# Nanobody mutations against a Pseudomonas response regulator

Target, a Pseudomonas response regulator: MQNKALRILVADEQHFHSMKIERDLNLLGYYRVAPVQSLRDLLQLVEYGDVPIDVLIVNAALGIQDHFDLISLCRYATQIRHALVYGQDLPAGFSCSAPAGRKVRANPTCLPDAASLRALMAQVDPWNRHLRRETASVH

Starting nanobody (both chains are numbered sequentially): EVQLVESGGGLVQAGGSLRLSCVASGITSSLLKMAWYRQPPGNERDWVATIGYLSTSYADSVKGRFTVSRDNAKNTLYLQMNSLEPEDTATYYCWDPFRRIWGQGTLVTVSS

Backbone model:
């Protein structure tokens, strides 16, 4: 069974960014996708939410004005199981300074494309990895 | 290397006020969830206050007298202590539960 129950959160101030990411995820079979347009709303879900976030896809720019460390949030918050942090505002030494681990991934592009989202979901969704492998074998 | 450094302690008369600071030093260290503890002379460390992402909480003994706050731009945690009592005499420590590090402490002495 595909894991359609995965809860995906897209955190970006620009609405059309969230719309594009959601469309690309829908094409991959993931429909539990919710947008968040502010740091405060993200933090409310992390601090007060009852249900963990399976995948957080967050624009690095979201925390800049408040000097908020999104990388540490993604790394340490138990309510966030996996994260992709994207944007041109990523620290230049992100992969060299502290290990992000497999929990937190970085994408230095302005907006993750469909291929990047496919690769992300293949790594975080064991059912999707299983189904992709079986489909490729039929090829 | 990340270190927590407290300051602002000292000798104060009962009823007075002090403001403690805790600065994270090191490369890029942000204070996310943090806490204040205190250790009275000859006793164990007691929880004082916690600051979360959006919320704060306090031990009953300090509610209404102490206020915790944070300045993310300065990477600094504060504890404003008002209406101090001799029972507040202790070494005060900041605690980072994610990195599991303590500061070195700052001594507060409240005299009658």
């Amino acid at each position: 069974m595909q894991n359609k129950a995965l809860r995906i959160l897209v955190a970006d101030e620009q609405h059309f960014h969230s719309m594009k990411i959601e469309r690309d995820l829908n094409l991959l079979g993931y429909y539990r996708v919710a947008p968040v347009q502010s740091l405060r709303d993200l933090l409310q879900l992390v601090e007060y939410g009852d249900v963990p976030i399976d995948v957080l896809i967050v624009n690095a720019a979201l925390g800049i004005q408040d000097h908020f460390d999104l990388i540490s949030l993604c790394r340490y918050a138990t309510q966030i199981r996996h994260a992709l942090v994207y944007g041109q505002d990523l620290p230049a030494g992100f992969s060299c300074s502290a290990p992000a681990g497999r929990k937190v991934r970085a994408n230095p592009t302005c907006l993750p494309d469909a291929a990047s989202l496919r690769a992300l979901m293949a790594q975080v969704d064991p059912w999707n990895r299983h189904l992709r492998r079986e489909t490729a074998s039929v090829h | 290397e990340v270190q927590l450094v407290e300051s602002g302690g000292g000798l104060v008369q009962a009823g007075g006020s002090l403001r403690l600071s805790c600065v994270a030093s090191g490369i890029t260290s942000s204070l996310l969830k943090m806490a204040w503890y205190r250790q009275p002379p000859g006793n164990e460390r007691d929880w004082v206050a916690t600051i979360g992402y959006l919320s704060t909480s306090y031990a009953d003994s300090v509610k209404g007298r102490f206020t915790v706050s944070r300045d993310n731009a300065k990477n600094t945690l504060y504890l404003q202590m008002n209406s101090l009592e001799p029972e507040d005499t202790a070494t005060y420590y900041c605690w980072d539960p994610f990195r599991r590090i303590w500061g070195q402490g700052t001594l507060v002495t409240v005299s009658s």

All structures and outcomes here are computed, and none has been confirmed by experiment.

1. S55I and F98M. In the starting binder, the first running best, Ser55 in CDR2 hydrogen-bonds to target Glu47, and Phe98 in CDR3 rests against target Tyr76. The predicted binding outcome is a loss. The mutant has no reliable placement on the target. Giving up a hydroxyl or an aromatic ring could each be costly, but the pair does not separate them.

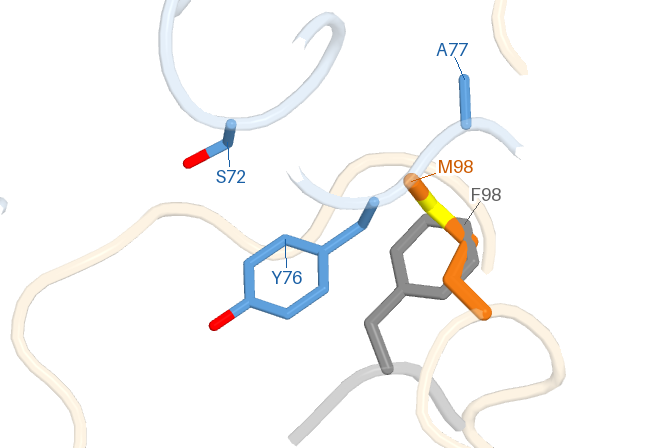
F98M (old side chain gray, new one orange) with target Ser72, Tyr76 and Ala77 (blue). Only one of the repeated predictions is pictured each time, with dashes for its possible hydrogen bonds; the text goes by what most predictions agree on, which may be fewer bonds.

2. G52N and L54Y. In CDR2, Gly52 grazes target Glu47, while Leu54 contacts target Leu43, Gln44 and Tyr48 and makes a backbone hydrogen bond to Glu47. This pair is predicted to bind more loosely than the running best. Its position is uncertain. Both replacements are larger and may crowd the loop against the target helix.

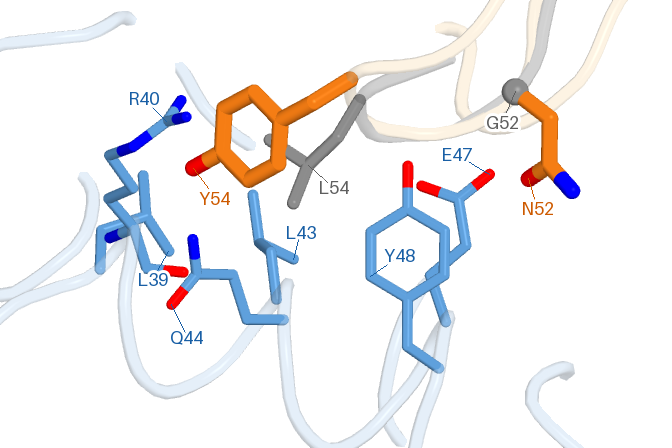
L54Y and G52N, overlaid on the earlier pose, with target Leu43, Gln44, Glu47 and Tyr48.

3. S30R and F98R. Ser30 in CDR1 lies against target Asp69, and Phe98 against target Tyr76. For this mutant, modelled association is strongly disfavored relative to the running best. No dependable complex emerges. Arginine could in principle pair with Asp69, but two long, charged side chains may fit poorly where a small residue and a hydrophobic ring sat.

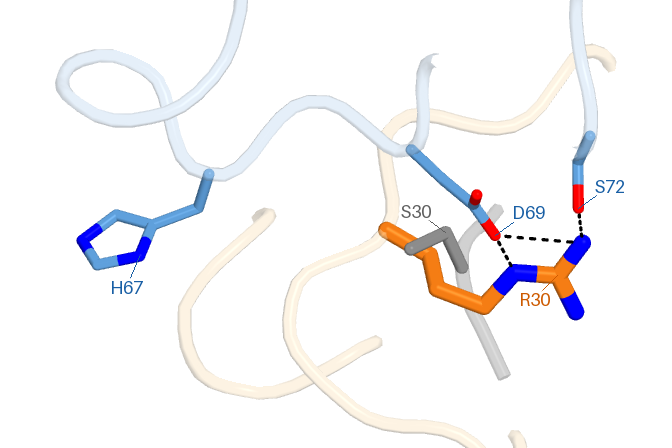
S30R with target His67, Asp69 and Ser72.

4. L32D and S55T. Leu32 in CDR1 touches target Phe68 and Ser72, and Ser55 hydrogen-bonds to target Glu47. Against the running best, the computed outcome is a loss. The binding geometry is unresolved. Threonine keeps a hydroxyl, whereas aspartate brings a negative charge to a greasy contact near target Asp69, making L32D the likelier, though unproven, cause.

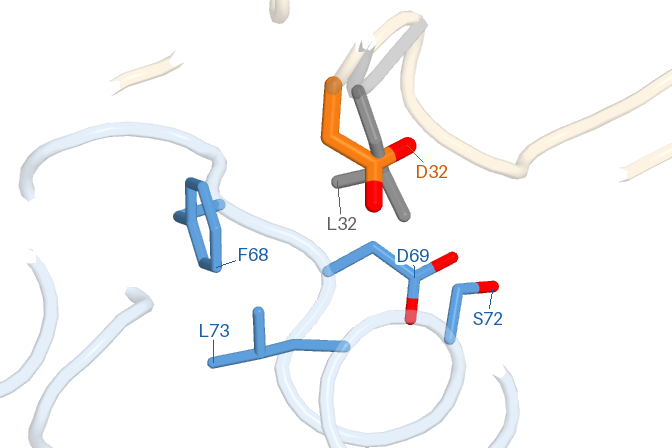
L32D, overlaid on the earlier pose, with target Phe68, Asp69, Ser72 and Leu73.

5. S55L. This mutation alone replaces the serine that hydrogen-bonds to target Glu47. The prediction is probably looser binding than the running best. The mutant does not settle into a trustworthy pose. A bulkier, nonpolar side chain seems ill suited to a spot beside a carboxylate.

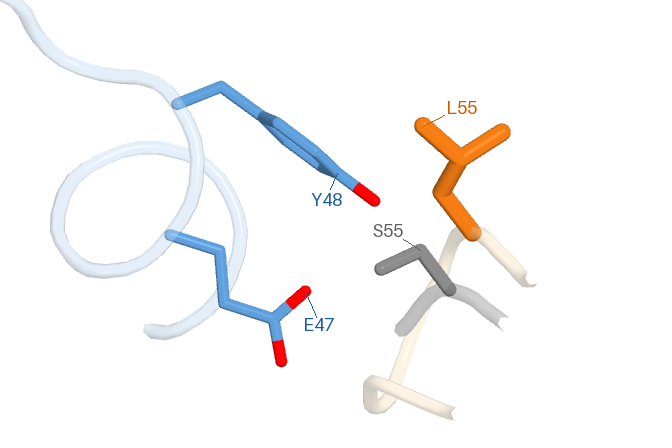
S55L with target Glu47 and Tyr48.

6. G52P and S55T. Both binder residues meet target Glu47, Gly52 faintly and Ser55 through a hydrogen bond. Predicted association is heavily disfavored relative to the running best. There is no credible placement to inspect. Proline restricts the backbone and may distort CDR2, though its effect is not isolated here.

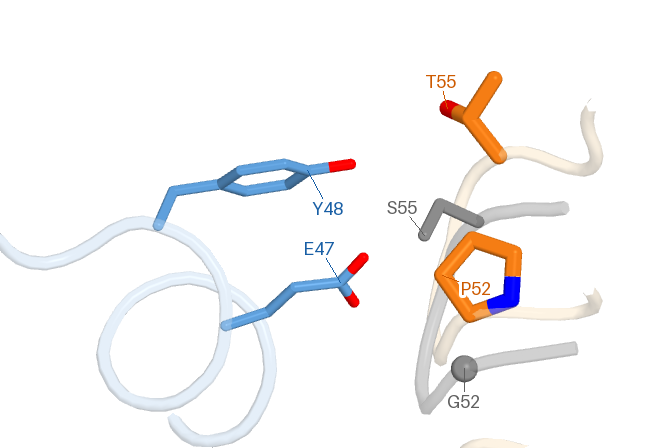
S55T and G52P with target Glu47 and Tyr48.

7. Y53F and P97I. Tyr53 in CDR2 contacts target Leu43, Val46, Glu47 and Leu73, with a backbone hydrogen bond to Glu47. Pro97 in CDR3 has no lasting contact. The predicted outcome is a gain, and this mutant becomes the running best. Phe53 exchanges Val46 for Phe68, while Ile97 stays off the target. Binder Ser30 gains a hydrogen bond to Asp69, Leu32 moves from Phe68 to Tyr76, and Phe98 reaches Ala77. Framework Asn72 and Ala73 release target His67. Phenylalanine may suit the hydrophobic patch, or Ile97 may reshape CDR3, so neither gets sole credit.

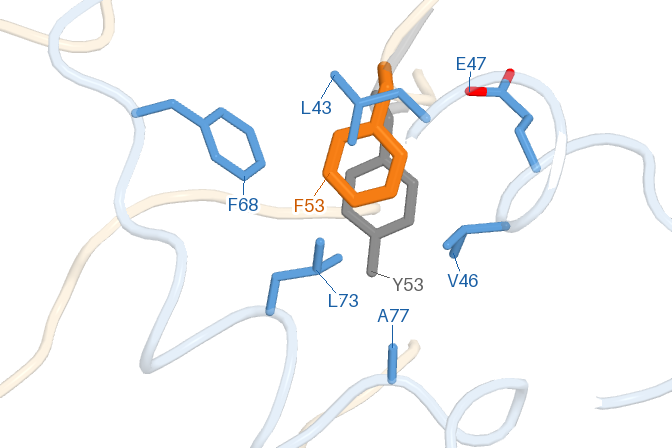
Y53F with target Leu43, Val46, Glu47, Phe68 and Leu73.

8. F98W. Phe98 now touches target Tyr76 and Ala77. This mutant is expected to bind more tightly than the running best, and replaces it. Trp98 keeps both contacts and adds target Val46 and Leu73, while binder Phe53 stops packing against Glu47. The larger ring probably covers more of the hydrophobic surface between the two target helices.

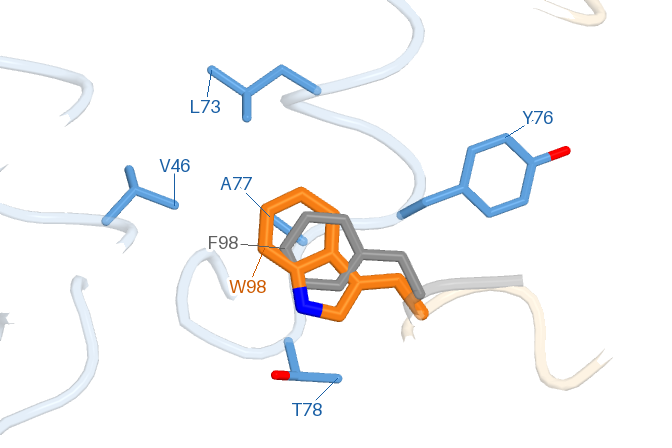
F98W with target Val46, Leu73, Tyr76 and Ala77.

9. G52Y. Gly52 makes only glancing contact with target Glu47. With tyrosine here, computed association is strongly disfavored relative to the running best. The binder adopts another pose, in which Tyr52 has no consistent partner. The original arrangement probably lacks room for a ring, consistent with the earlier losses involving asparagine and proline.

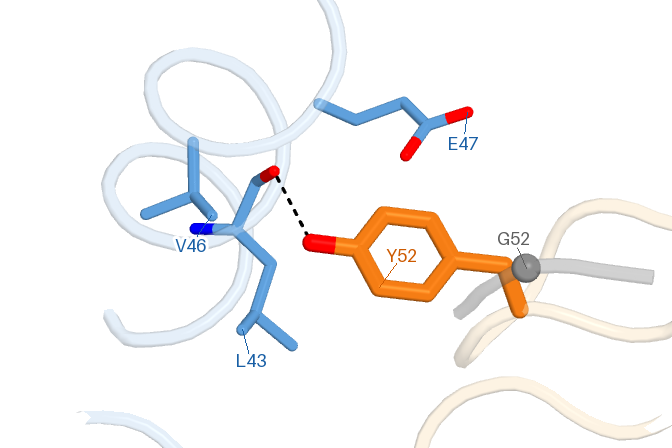
G52Y with target Leu43, Val46 and Glu47.

10. S30N and S55L. Ser30 touches and hydrogen-bonds to target Asp69. Ser55 here hydrogen-bonds to target Glu47 and Tyr48 and leans on the latter. The modelled outcome, compared with the running best, is a large loss. Asn30 leaves Asp69 and bonds to the backbone of target His67. Leu55 still touches Tyr48, but its only hydrogen bond is from its backbone to Glu47. Binder Phe53 regains packing against Glu47. S55L was already unfavorable alone, and losing Asp69 may add to the cost.

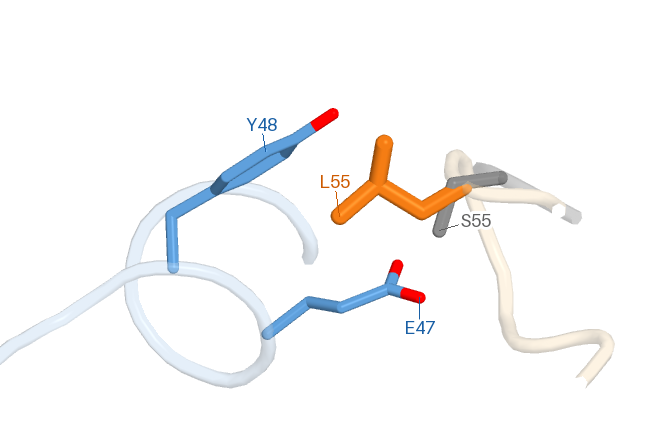
S55L with target Glu47 and Tyr48.

11. L32Y. Leu32 sits against target Ser72 and Tyr76. The mutant is predicted to bind far more loosely than the running best. Tyr32 instead contacts target Phe68 and Asp69 and hydrogen-bonds to the Asp69 backbone. The ring may be too large for the leucine's place, and the new bond apparently does not repay the lost packing.

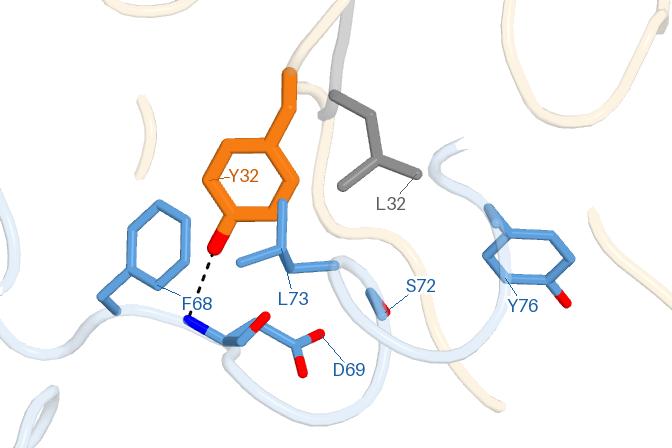
L32Y with target Phe68, Asp69, Ser72 and Tyr76.

12. S55T. Ser55 hydrogen-bonds to target Glu47 and Tyr48 and rests on that tyrosine. Predicted association is on par with the running best, which stays. Thr55 keeps the Tyr48 packing but neither hydrogen bond. Binder Leu54 loses Tyr48, and Phe53 regains packing against Glu47. The bonds therefore look dispensable here, and leucine's penalty may reflect its bulk or lack of polarity. This also points toward L32D and G52P as the trouble in mutants 4 and 6, though those had a different parent.

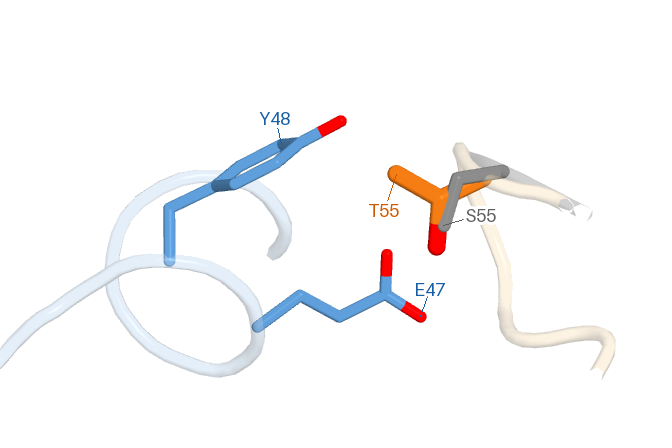
S55T with target Glu47 and Tyr48.

13. F53I. Phe53 contacts target Leu43, Phe68 and Leu73, and its backbone bonds to Glu47. The computed outcome is a wash, leaving the running best unchanged. Ile53 loses only Leu73. In CDR1, Ser29 gains a hydrogen bond to target Ser72, Ser30 adds a backbone bond to Asp69, and Leu32 trades Tyr76 for Phe68. An aromatic ring seems optional at position 53, perhaps because these shifts compensate.

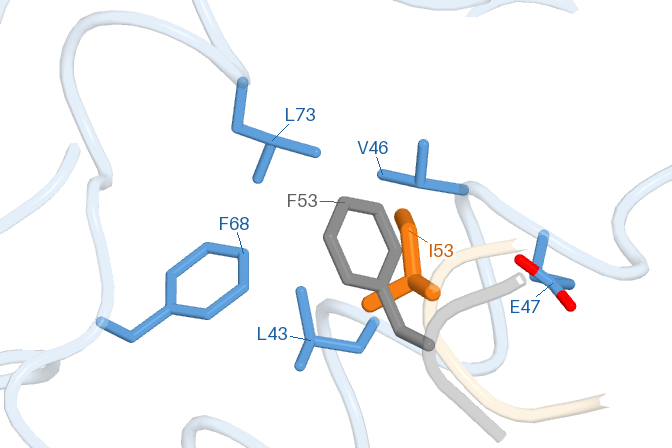
F53I with target Leu43, Glu47, Phe68 and Leu73.

14. T28G and S29A. In CDR1, Thr28 brushes target Ser72, and Ser29 has no persistent contact. The pair is predicted to bind more tightly and becomes the running best. Gly28 still only brushes Ser72 and Ala29 remains free, so the contacts do not explain the gain. Smaller residues may let the loop settle more easily.

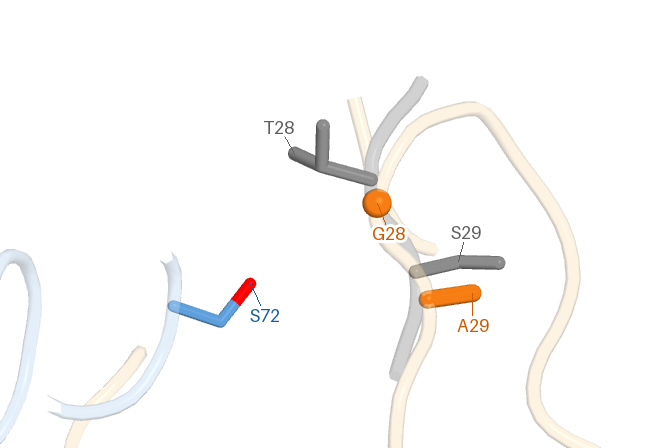
T28G and S29A with target Ser72.

15. L31I and F53Y. Leu31 in CDR1 has no stable target partner. Phe53 touches target Leu43, Phe68 and Leu73, with its backbone bonded to Glu47. Modelled association is disfavored relative to the running best. Ile31 stays off the target and Tyr53 keeps the same partners, leaving no visible cause. The added hydroxyl or the altered branching in CDR1 could be responsible.

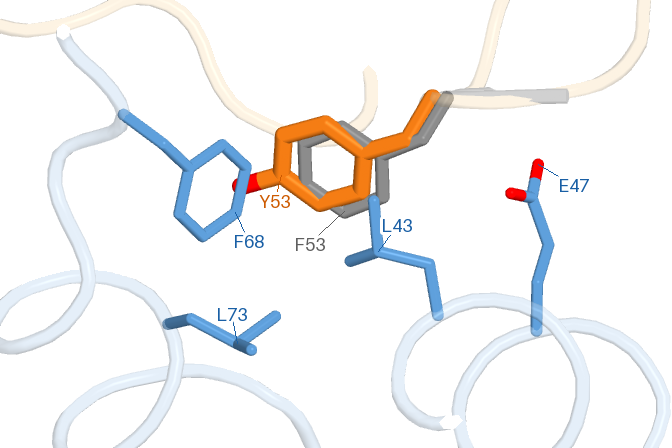
F53Y with target Leu43, Glu47, Phe68 and Leu73.

16. F53Y and R100K. Phe53 has those same contacts, and Arg100 in CDR3 makes no regular contact with the target. The predicted outcome is a wash, and the running best stands. Tyr53 adds packing against Glu47, binder Leu54 loses target Arg40, and Lys100 remains unengaged. Tyrosine appears tolerated, which casts suspicion on L31I in mutant 15 and cautions against crediting Y53F alone in mutant 7.

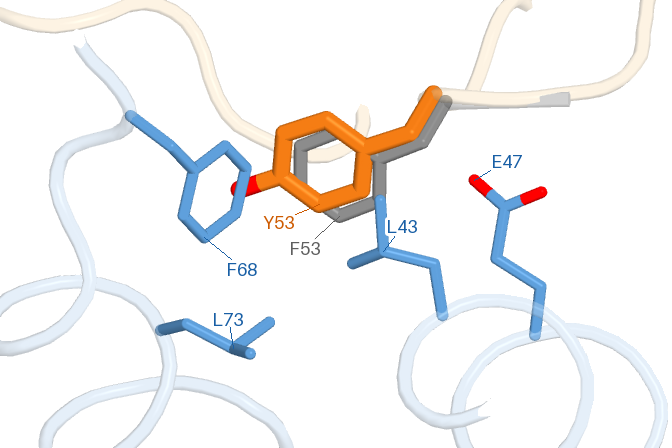
F53Y with target Leu43, Glu47, Phe68 and Leu73.

The overall best is mutant 14, carrying T28G, S29A, Y53F, P97I and F98W. It is predicted to bind far better than the starting design, with moderate confidence in the interface.

Final sequence: EVQLVESGGGLVQAGGSLRLSCVASGIGASLLKMAWYRQPPGNERDWVATIGFLSTSYADSVKGRFTVSRDNAKNTLYLQMNSLEPEDTATYYCWDIWRRIWGQGTLVTVSS

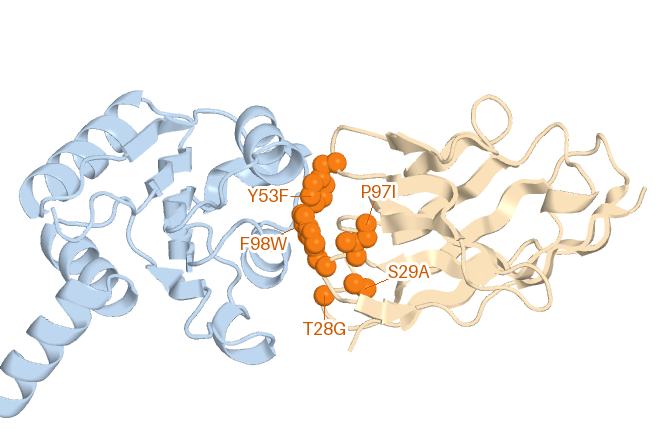
The final complex, with the target pale blue, the binder pale orange and side chains that differ from the start as orange spheres.

The predictions favor hydrophobic coverage of target Leu43, Val46, Phe68, Leu73, Tyr76 and Ala77. Tryptophan at binder position 98 is the clearest single improvement, with neighboring Arg99 also touching Tyr76. Position 53 suits a sizeable hydrophobic side chain: phenylalanine, isoleucine or apparently tyrosine. Binder Leu32 covers target Ser72 and Tyr76, and binder Leu54 lies along target Arg40, Leu43, Gln44 and Tyr48. The backbones of binder residues 53 and 54 both hydrogen-bond to Glu47.

Around this core, the predictions favor small binder residues: glycine at 52, serine or threonine at 55, serine at 30 facing target Asp69, and Gly28 with Ala29 as a pair. The clearest mutations to avoid are G52Y, L32Y and S55L, each unfavorable alone. Charges at 30, 32 or 98 and the mutations S30N, L31I, G52N, G52P, L54Y, S55I and F98M also look risky, but appear only in combinations.